# Side-chain changes in a nanobody against a Colletotrichum heterokaryon incompatibility protein

The target was a heterokaryon incompatibility protein from Colletotrichum: MEASYEYTSLPHSRATRLIRLYSDANKDAPLGCELREVSVDEPLPPYVALSYTWNGEEPSVKLKISASAGDDPAVTRILLITPNYAAALNVLRNSELVRQHELWVDAICINQACKDEKGAQVVMMATIYKEAEDVLIWLGSEWAPKT

The starting nanobody, numbered sequentially along its chain, was: QVQLQESGGGLVQAGGSLRLSCAASGSTSSIKAMGWYRQAPGKEREFVAGIYDNGYILYADSVKGRFTISRDNAKNTVYLQMNSLKPEDTAVYYCAVILLGSKYVFVDNEEAYNYWGQGTQVTVSS

Folding the sequences together gives this model.
């Protein structure tokens, strides 16, 4: 049974979310990830921030969000992402980078439907990119480090 | 090579506390993270808690709020303070380390760990 993923409120303005993107040997397998809250004022797991230019696509590709403790295991939570984001994540999900880093992706890590959170997260973006181990730019067919 | 020496296991009544220690020795300068796993009779080994070299900590949901992991960087020793113990916490507890260069880095991924201790028994009676 599938349902839309529903974000919980971040505990404060200095919190954000990171994802752990799941790998799968079957390249046609659905994309999936785990989503976790963190604070930039505390130690952070190793992560990389991803960047790309919005291209006007509508979200249409399913991303499975892993259940948290206390969630009904019979319900699969789905977040829709654009085909361009899906292609970008598909390139990364079996890479060494994803085995060694969590990811920050604004389309997933920010609750885009909440204007107050979105505004707070925009203020935080410089810190989020600064604290990342690397920033990668999606070039349409590959990721490249920001120079 | 890294050697791990675990201590602090034993028998305790439900509601009680124990503190486990794990000292790492050998080539310890490349340790990225240390973790605790446990294995109850007839069950698969499961993640308990882990701590990275920068101080980031992750707990399994089943122990969050009751267990505390900490690290003494000067001694390359990790501790697990276990409070409010329950019979279902009965298990062999293993310490393990992730080194720089491991294929995985996540403390809750058993495949990330390069070296494991021999384990220490924790028994919680009702």
């Amino acid at each position: 049974m599938e349902a839309s993923y529903e974000y919980t409120s971040l505990p404060h303005s200095r919190a954000t979310r990171l994802i752990r993107l799941y790998s799968d040997a079957n390249k046609d397998a659905p994309l999936g990830c785990e989503l976790r809250e963190v604070s930039v004022d505390e130690p952070l797991p190793p992560y990389v921030a991803l960047s790309y230019t919005w291209n006007g696509e509508e979200p249409s590709v399913k991303l499975k969000i892993s259940a948290s403790a206390g969630d009904d295991p019979a319900v699969t939570r789905i977040l829709l992402i654009t085909p361009n984001y899906a292609a970008a994540l598909n390139v990364l999900r079996n890479s060494e980078l994803v085995r060694q880093h969590e990811l920050w992706v604004d389309a997933i890590c920010i609750n885009q439907a909440c204007k107050d959170e979105k505004g707070a997260q925009v203020v935080m973006m410089a810190t989020i990119y600064k604290e990342a181990e690397d920033v990668l730019i999606w070039l349409g067919s590959e990721w490249a480090p920001k120079t | 090579q890294v050697q791990l020496q675990e201590s602090g296991g034993g028998l305790v009544q439900a509601g009680g506390s124990l503190r486990l220690s794990c000292a790492a020795s050998g080539s310890t300068s490349s340790i990225k993270a240390m973790g605790w796993y446990r294995q109850a009779p007839g069950k698969e080994r499961e993640f308990v808690a882990g701590i990275y070299d920068n101080g980031y900590i992750l707990y399994a949901d089943s122990v969050k709020g009751r267990f505390t992991i900490s690290r003494d960087n000067a001694k390359n020793t990790v501790y697990l303070q276990m409070n409010s113990l329950k019979p279902e916490d009965t298990a062999v507890y293993y310490c393990a380390v992730i080194l720089l260069g491991s294929k995985y880095v996540f403390v809750d991924n058993e495949e990330a760990y390069n070296y494991w201790g021999q384990g220490t028994q924790v028994t919680v009676s009702s």

All structures and binding effects described here were predicted by computation, and none was measured.

## Y56F

Y56F underperformed the starting design in silico by a wide margin. In the binder's CDR2, Y56 had rested against target P43, L44 and P45, but the mutant could not be placed reliably. Phenylalanine lacks only the hydroxyl, so that group apparently mattered, although the contacts did not show why.

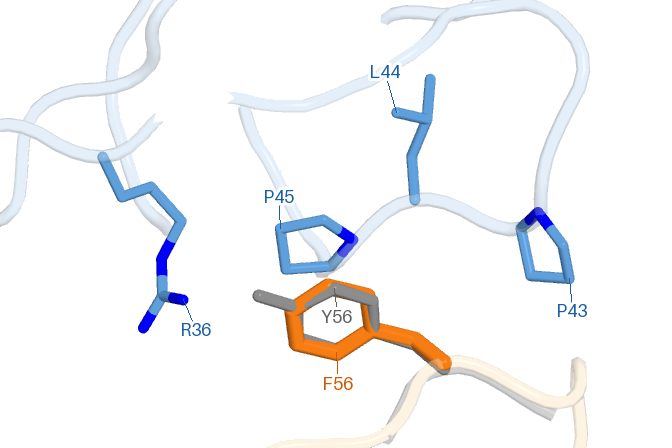
Y56F near target R36, P43, L44 and P45, with the old side chain gray, the new one orange and target residues blue. Throughout, dashed lines are the polar contacts of just the one model drawn; the description keeps to bonds found in a majority of the models.

## L58N

The CDR2 change L58N underperformed the starting design in silico. Leucine had lain against target R36, which asparagine only grazed. An arginine offers a hydrocarbon stem as well as a charge, and a small polar amide probably covered it less well.

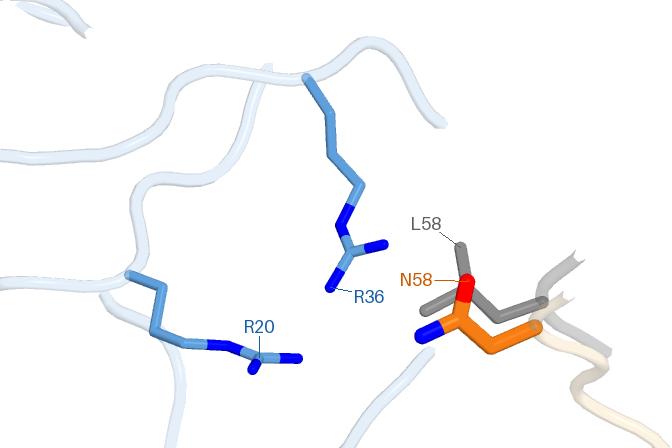
L58N beside target R20 and R36.

## Y104S

With Y104S in CDR3, the mutant performed about level with the starting design in silico and was not kept. Serine traded the ring's contact with target R99 for a hydrogen bond to that residue's backbone, while binder K103 lost touch with R99. The gain and losses may have cancelled.

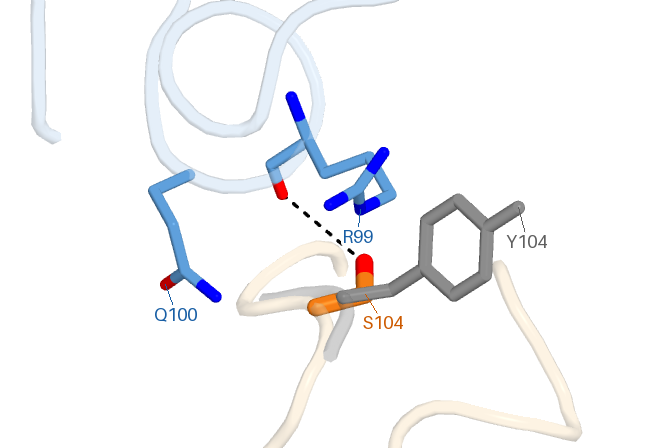
Y104S beside target R99 and Q100.

## D108P

D108P, also in CDR3, greatly underperformed the starting design in silico. The aspartate had formed a salt bridge with target R20, despite sitting near the like-charged target E34. Proline removes the charge and restricts the backbone, and either could explain why no dependable binding mode emerged.

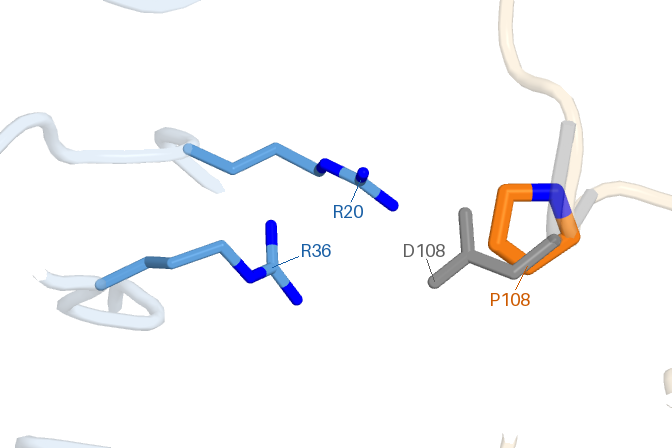
D108P laid onto the earlier design's pose, with target R20 and R36.

## Y56H

The Y56H mutant heavily underperformed the starting design in silico. Its position on the target became uncertain. Histidine is smaller and more polar than tyrosine, so it was probably a poor partner for the nonpolar target stretch P43, L44 and P45.

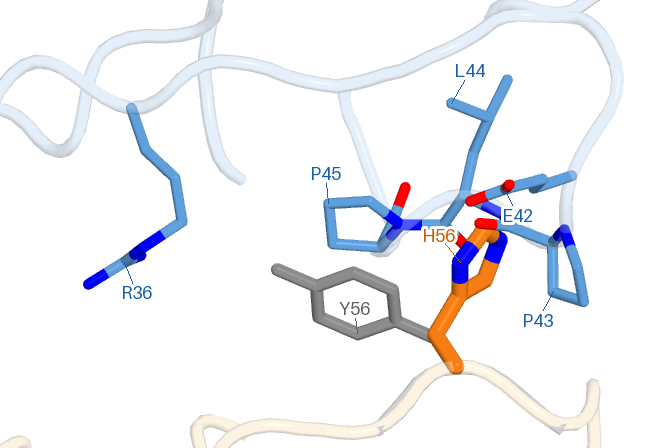
Y56H laid onto the earlier design's pose, near target P43, L44 and P45.

## F106L

In silico, the CDR3 change F106L underperformed the starting design. Phenylalanine had touched target R20, R99, H101 and E102, whereas leucine met R20, P46 and Q100.

The surrounding interface shifted too. Binder K32 and K103 gained salt bridges to target E133 and E96, respectively, but binder S102 lost its backbone hydrogen bond to target Q100, and binder L58 left target R36. The new contacts apparently did not make up for these losses and the missing ring.

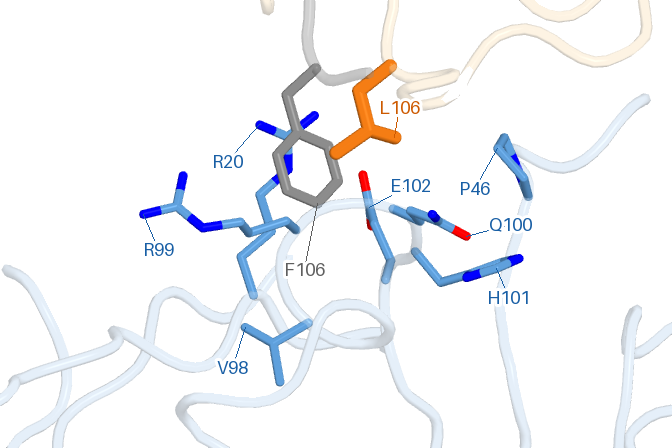
F106L among target R20, P46 and V98 through E102.

## Y104W

Y104W outperformed the starting design in silico and became the working design. Like tyrosine, tryptophan lay against target R99. Its broader ring may have covered the arginine better, favoring a cation–π interaction, though the unchanged partner left the reason open.

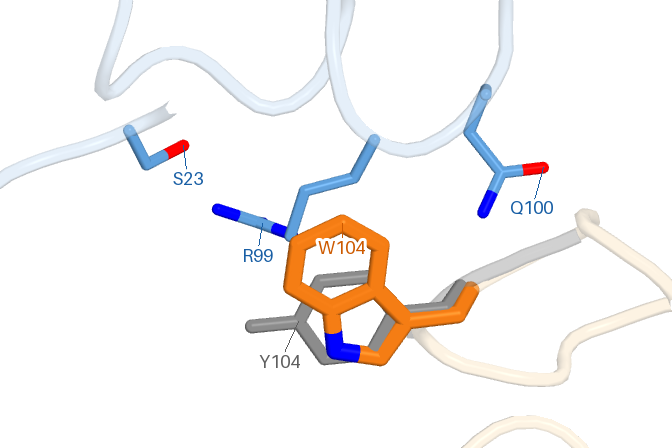
Y104W with target S23, R99 and Q100.

## D108N

Added on top of Y104W, D108N underperformed the working design in silico by a large margin. In that design, binder D108 formed salt bridges with target R20 and R36. Asparagine has nearly the same shape but no charge, so the lack of a reliable complex suggested that the charge mattered.

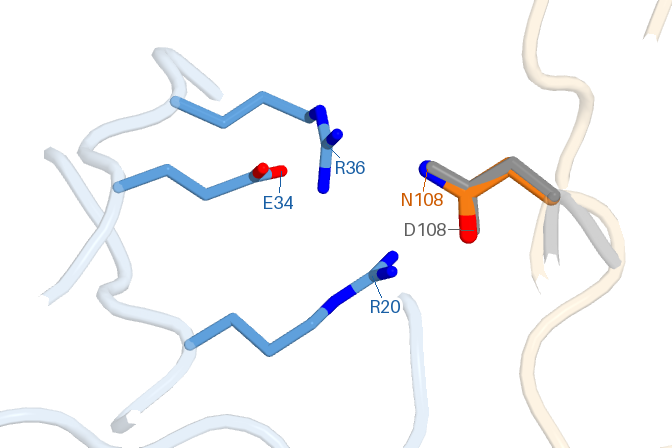
D108N laid onto the earlier design's pose, with target R20, E34 and R36.

## D108E

D108E severely underperformed the working design in silico. Glutamate kept the negative charge, yet the mutant found no convincing placement. The extra methylene may have carried the carboxylate out of line with target R20 and R36, or toward target E34. Charge alone was evidently insufficient.

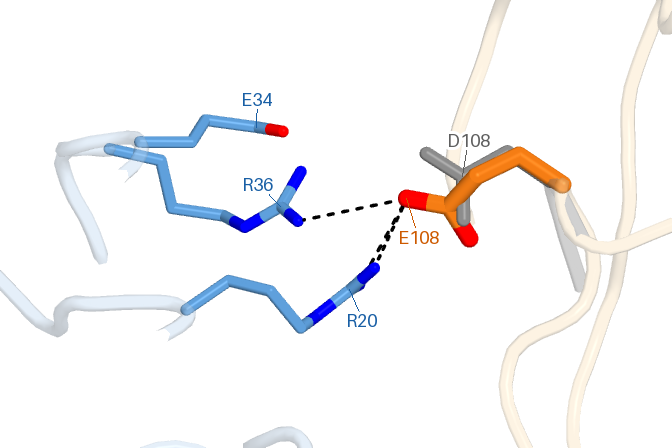
D108E near target R20, E34 and R36.

## N54A

The CDR2 mutant N54A underperformed the working design in silico. Asparagine had hydrogen-bonded to the backbone of target L44, while alanine only brushed target P43. A methyl group cannot make that bond, which probably accounted for the decline.

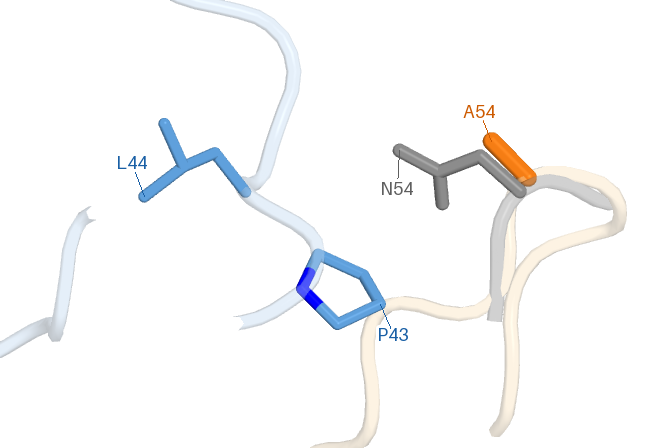
N54A beside target P43 and L44.

## N54S

Compared with the working design, N54S greatly underperformed in silico. No trustworthy arrangement of the complex was found. Serine can hydrogen-bond, but may have been too short to reach the backbone of target L44. The contacts did not explain why it fared worse than alanine.

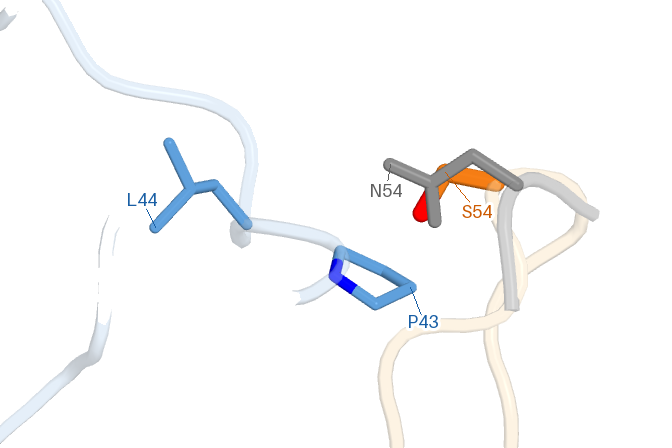
N54S laid onto the earlier design's pose, with target P43 and L44.

## N54I

N54I strongly underperformed the working design in silico, leaving the binding mode unresolved. Isoleucine's side chain cannot hydrogen-bond to target L44, and its branched bulk may have crowded the backbone that asparagine had approached.

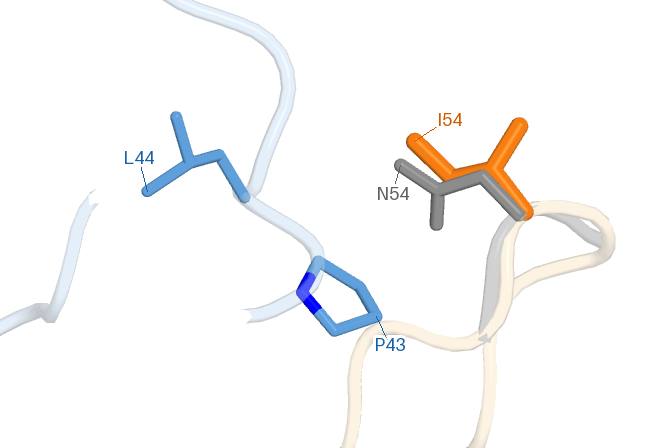
N54I laid onto the earlier design's pose, with target P43 and L44.

## D108H

In silico, D108H underperformed the working design by a long way. The mutant could not be positioned with any certainty. A larger, mostly neutral imidazole was presumably no substitute for a compact carboxylate next to target R20 and R36.

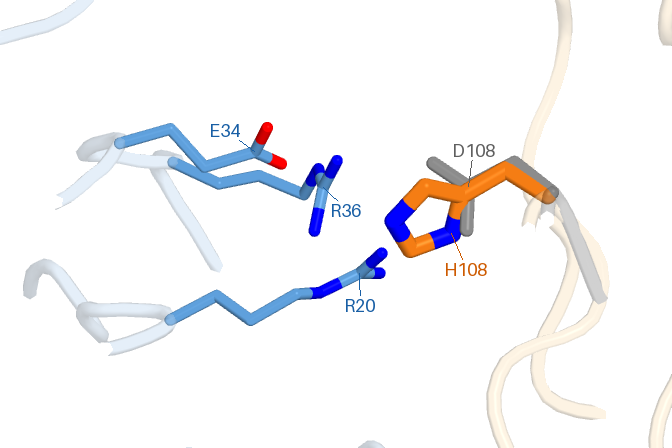
D108H laid onto the earlier design's pose, with target R20, E34 and R36.

## S102N

The CDR3 change S102N sharply underperformed the working design in silico. Position 102 kept its backbone hydrogen bond to target Q100, but its neighbors suffered. Binder K103 lost its backbone bond to Q100, and binder V105 lost both its contact with target P46 and its backbone pairing with target R99. The larger side chain probably distorted the loop.

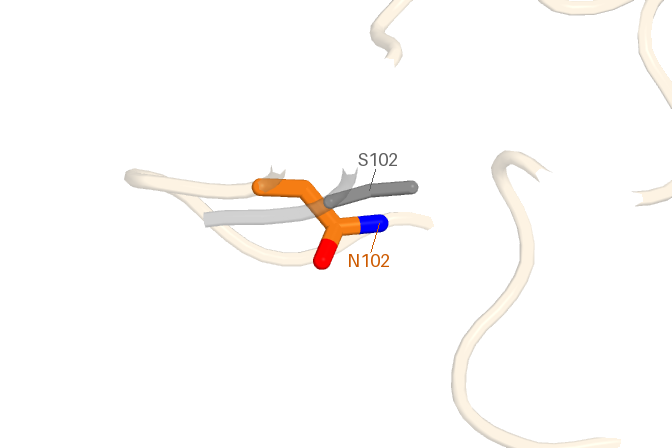
S102N, with no target residue close enough to be drawn.

## L58A

L58A underperformed the working design in silico, and the gap was large. Alanine made no lasting target contact where leucine had leaned on target R36, and binder framework residue D61 parted from target A69. Binder Y56 gained a hydrogen bond to R36, apparently too little to replace the lost packing.

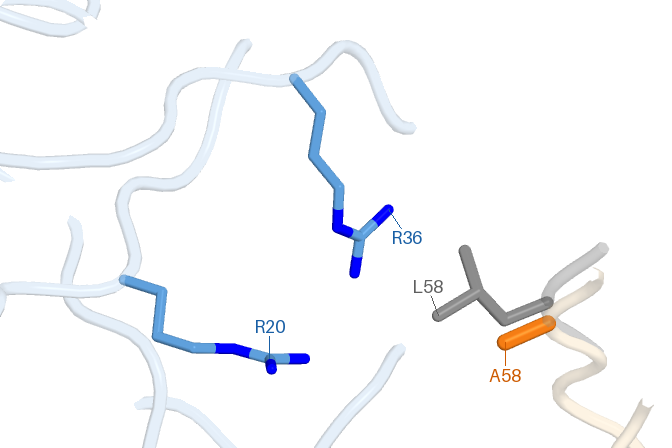
L58A beside target R20 and R36.

## V105W

V105W in CDR3 far outperformed the working design in silico and was carried forward with Y104W. Tryptophan preserved valine's contacts with target P46 and Q100 and its backbone bond to target R99, while also reaching target H101.

Elsewhere, binder K32 gained a salt bridge to target E133, binder F106 met target Q100, and binder D108 no longer sat near target E34. The indole probably filled space that valine had left open. Together these gains seemed to outweigh losing binder D61's contact with target A69 and binder K103's backbone bond to Q100.

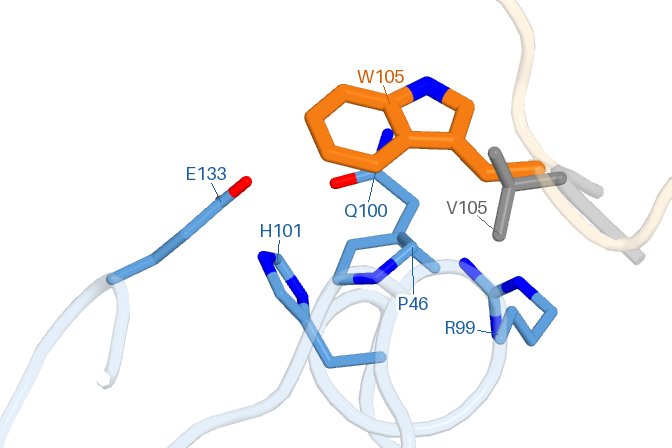
V105W among target P46, R99, Q100, H101 and E133.

## F106R

F106R greatly underperformed the Y104W/V105W working design in silico. Phenylalanine had nestled among target R20, R99, Q100 and H101, whereas the mutant had no well-defined placement. Swapping a ring for a positive charge beside the target's arginines probably replaced favorable packing with repulsion.

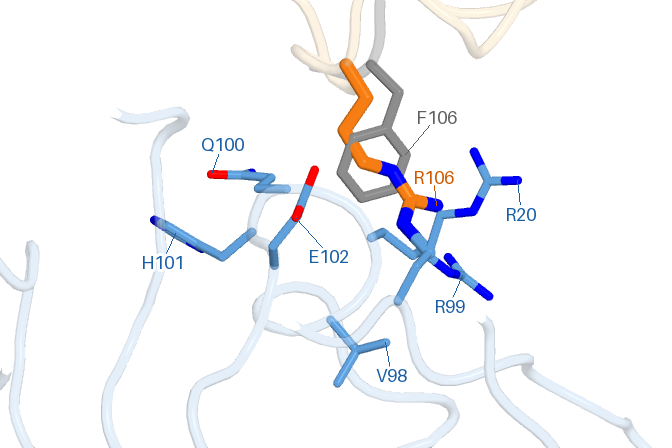
F106R among target R20 and V98 through E102.

## The Y104W/V105W design

The best design overall was Y104W/V105W, which far outperformed the start in silico and had a confidently predicted interface.

Its sequence was: QVQLQESGGGLVQAGGSLRLSCAASGSTSSIKAMGWYRQAPGKEREFVAGIYDNGYILYADSVKGRFTISRDNAKNTVYLQMNSLKPEDTAVYYCAVILLGSKWWFVDNEEAYNYWGQGTQVTVSS

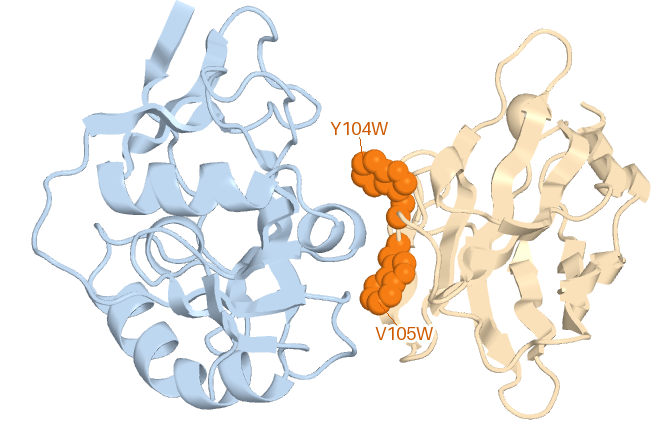
The whole final complex, with the target pale blue, the binder pale orange and the side chains changed by Y104W/V105W as orange spheres.

## What this target wants from a binder

The predictions favored aromatic side chains in CDR3 against target R99 through H101. Tryptophan at binder position 105 gave the largest gain, spanning target P46, Q100 and H101. Tryptophan at 104 helped beside target R99, although serine had matched tyrosine there. At 106, phenylalanine was preferred to leucine and especially to arginine.

The favored polar residues left little room for substitution. Binder D108 paired with target R20, and neither a neutral amide, a longer acid, histidine nor proline could replace it. Binder N54 suited the backbone of target L44 better than alanine, serine or isoleucine. A small serine at binder position 102 appeared to preserve the loop's backbone hydrogen bonds.

In CDR2, the predictions also favored tyrosine at 56 against target P43 through P45, and leucine at 58, though L58 was not among the final design's contacts. They argued against shrinking these side chains, putting positive charge at 106, or assuming that a conservative change such as Y56F or D108E would be harmless.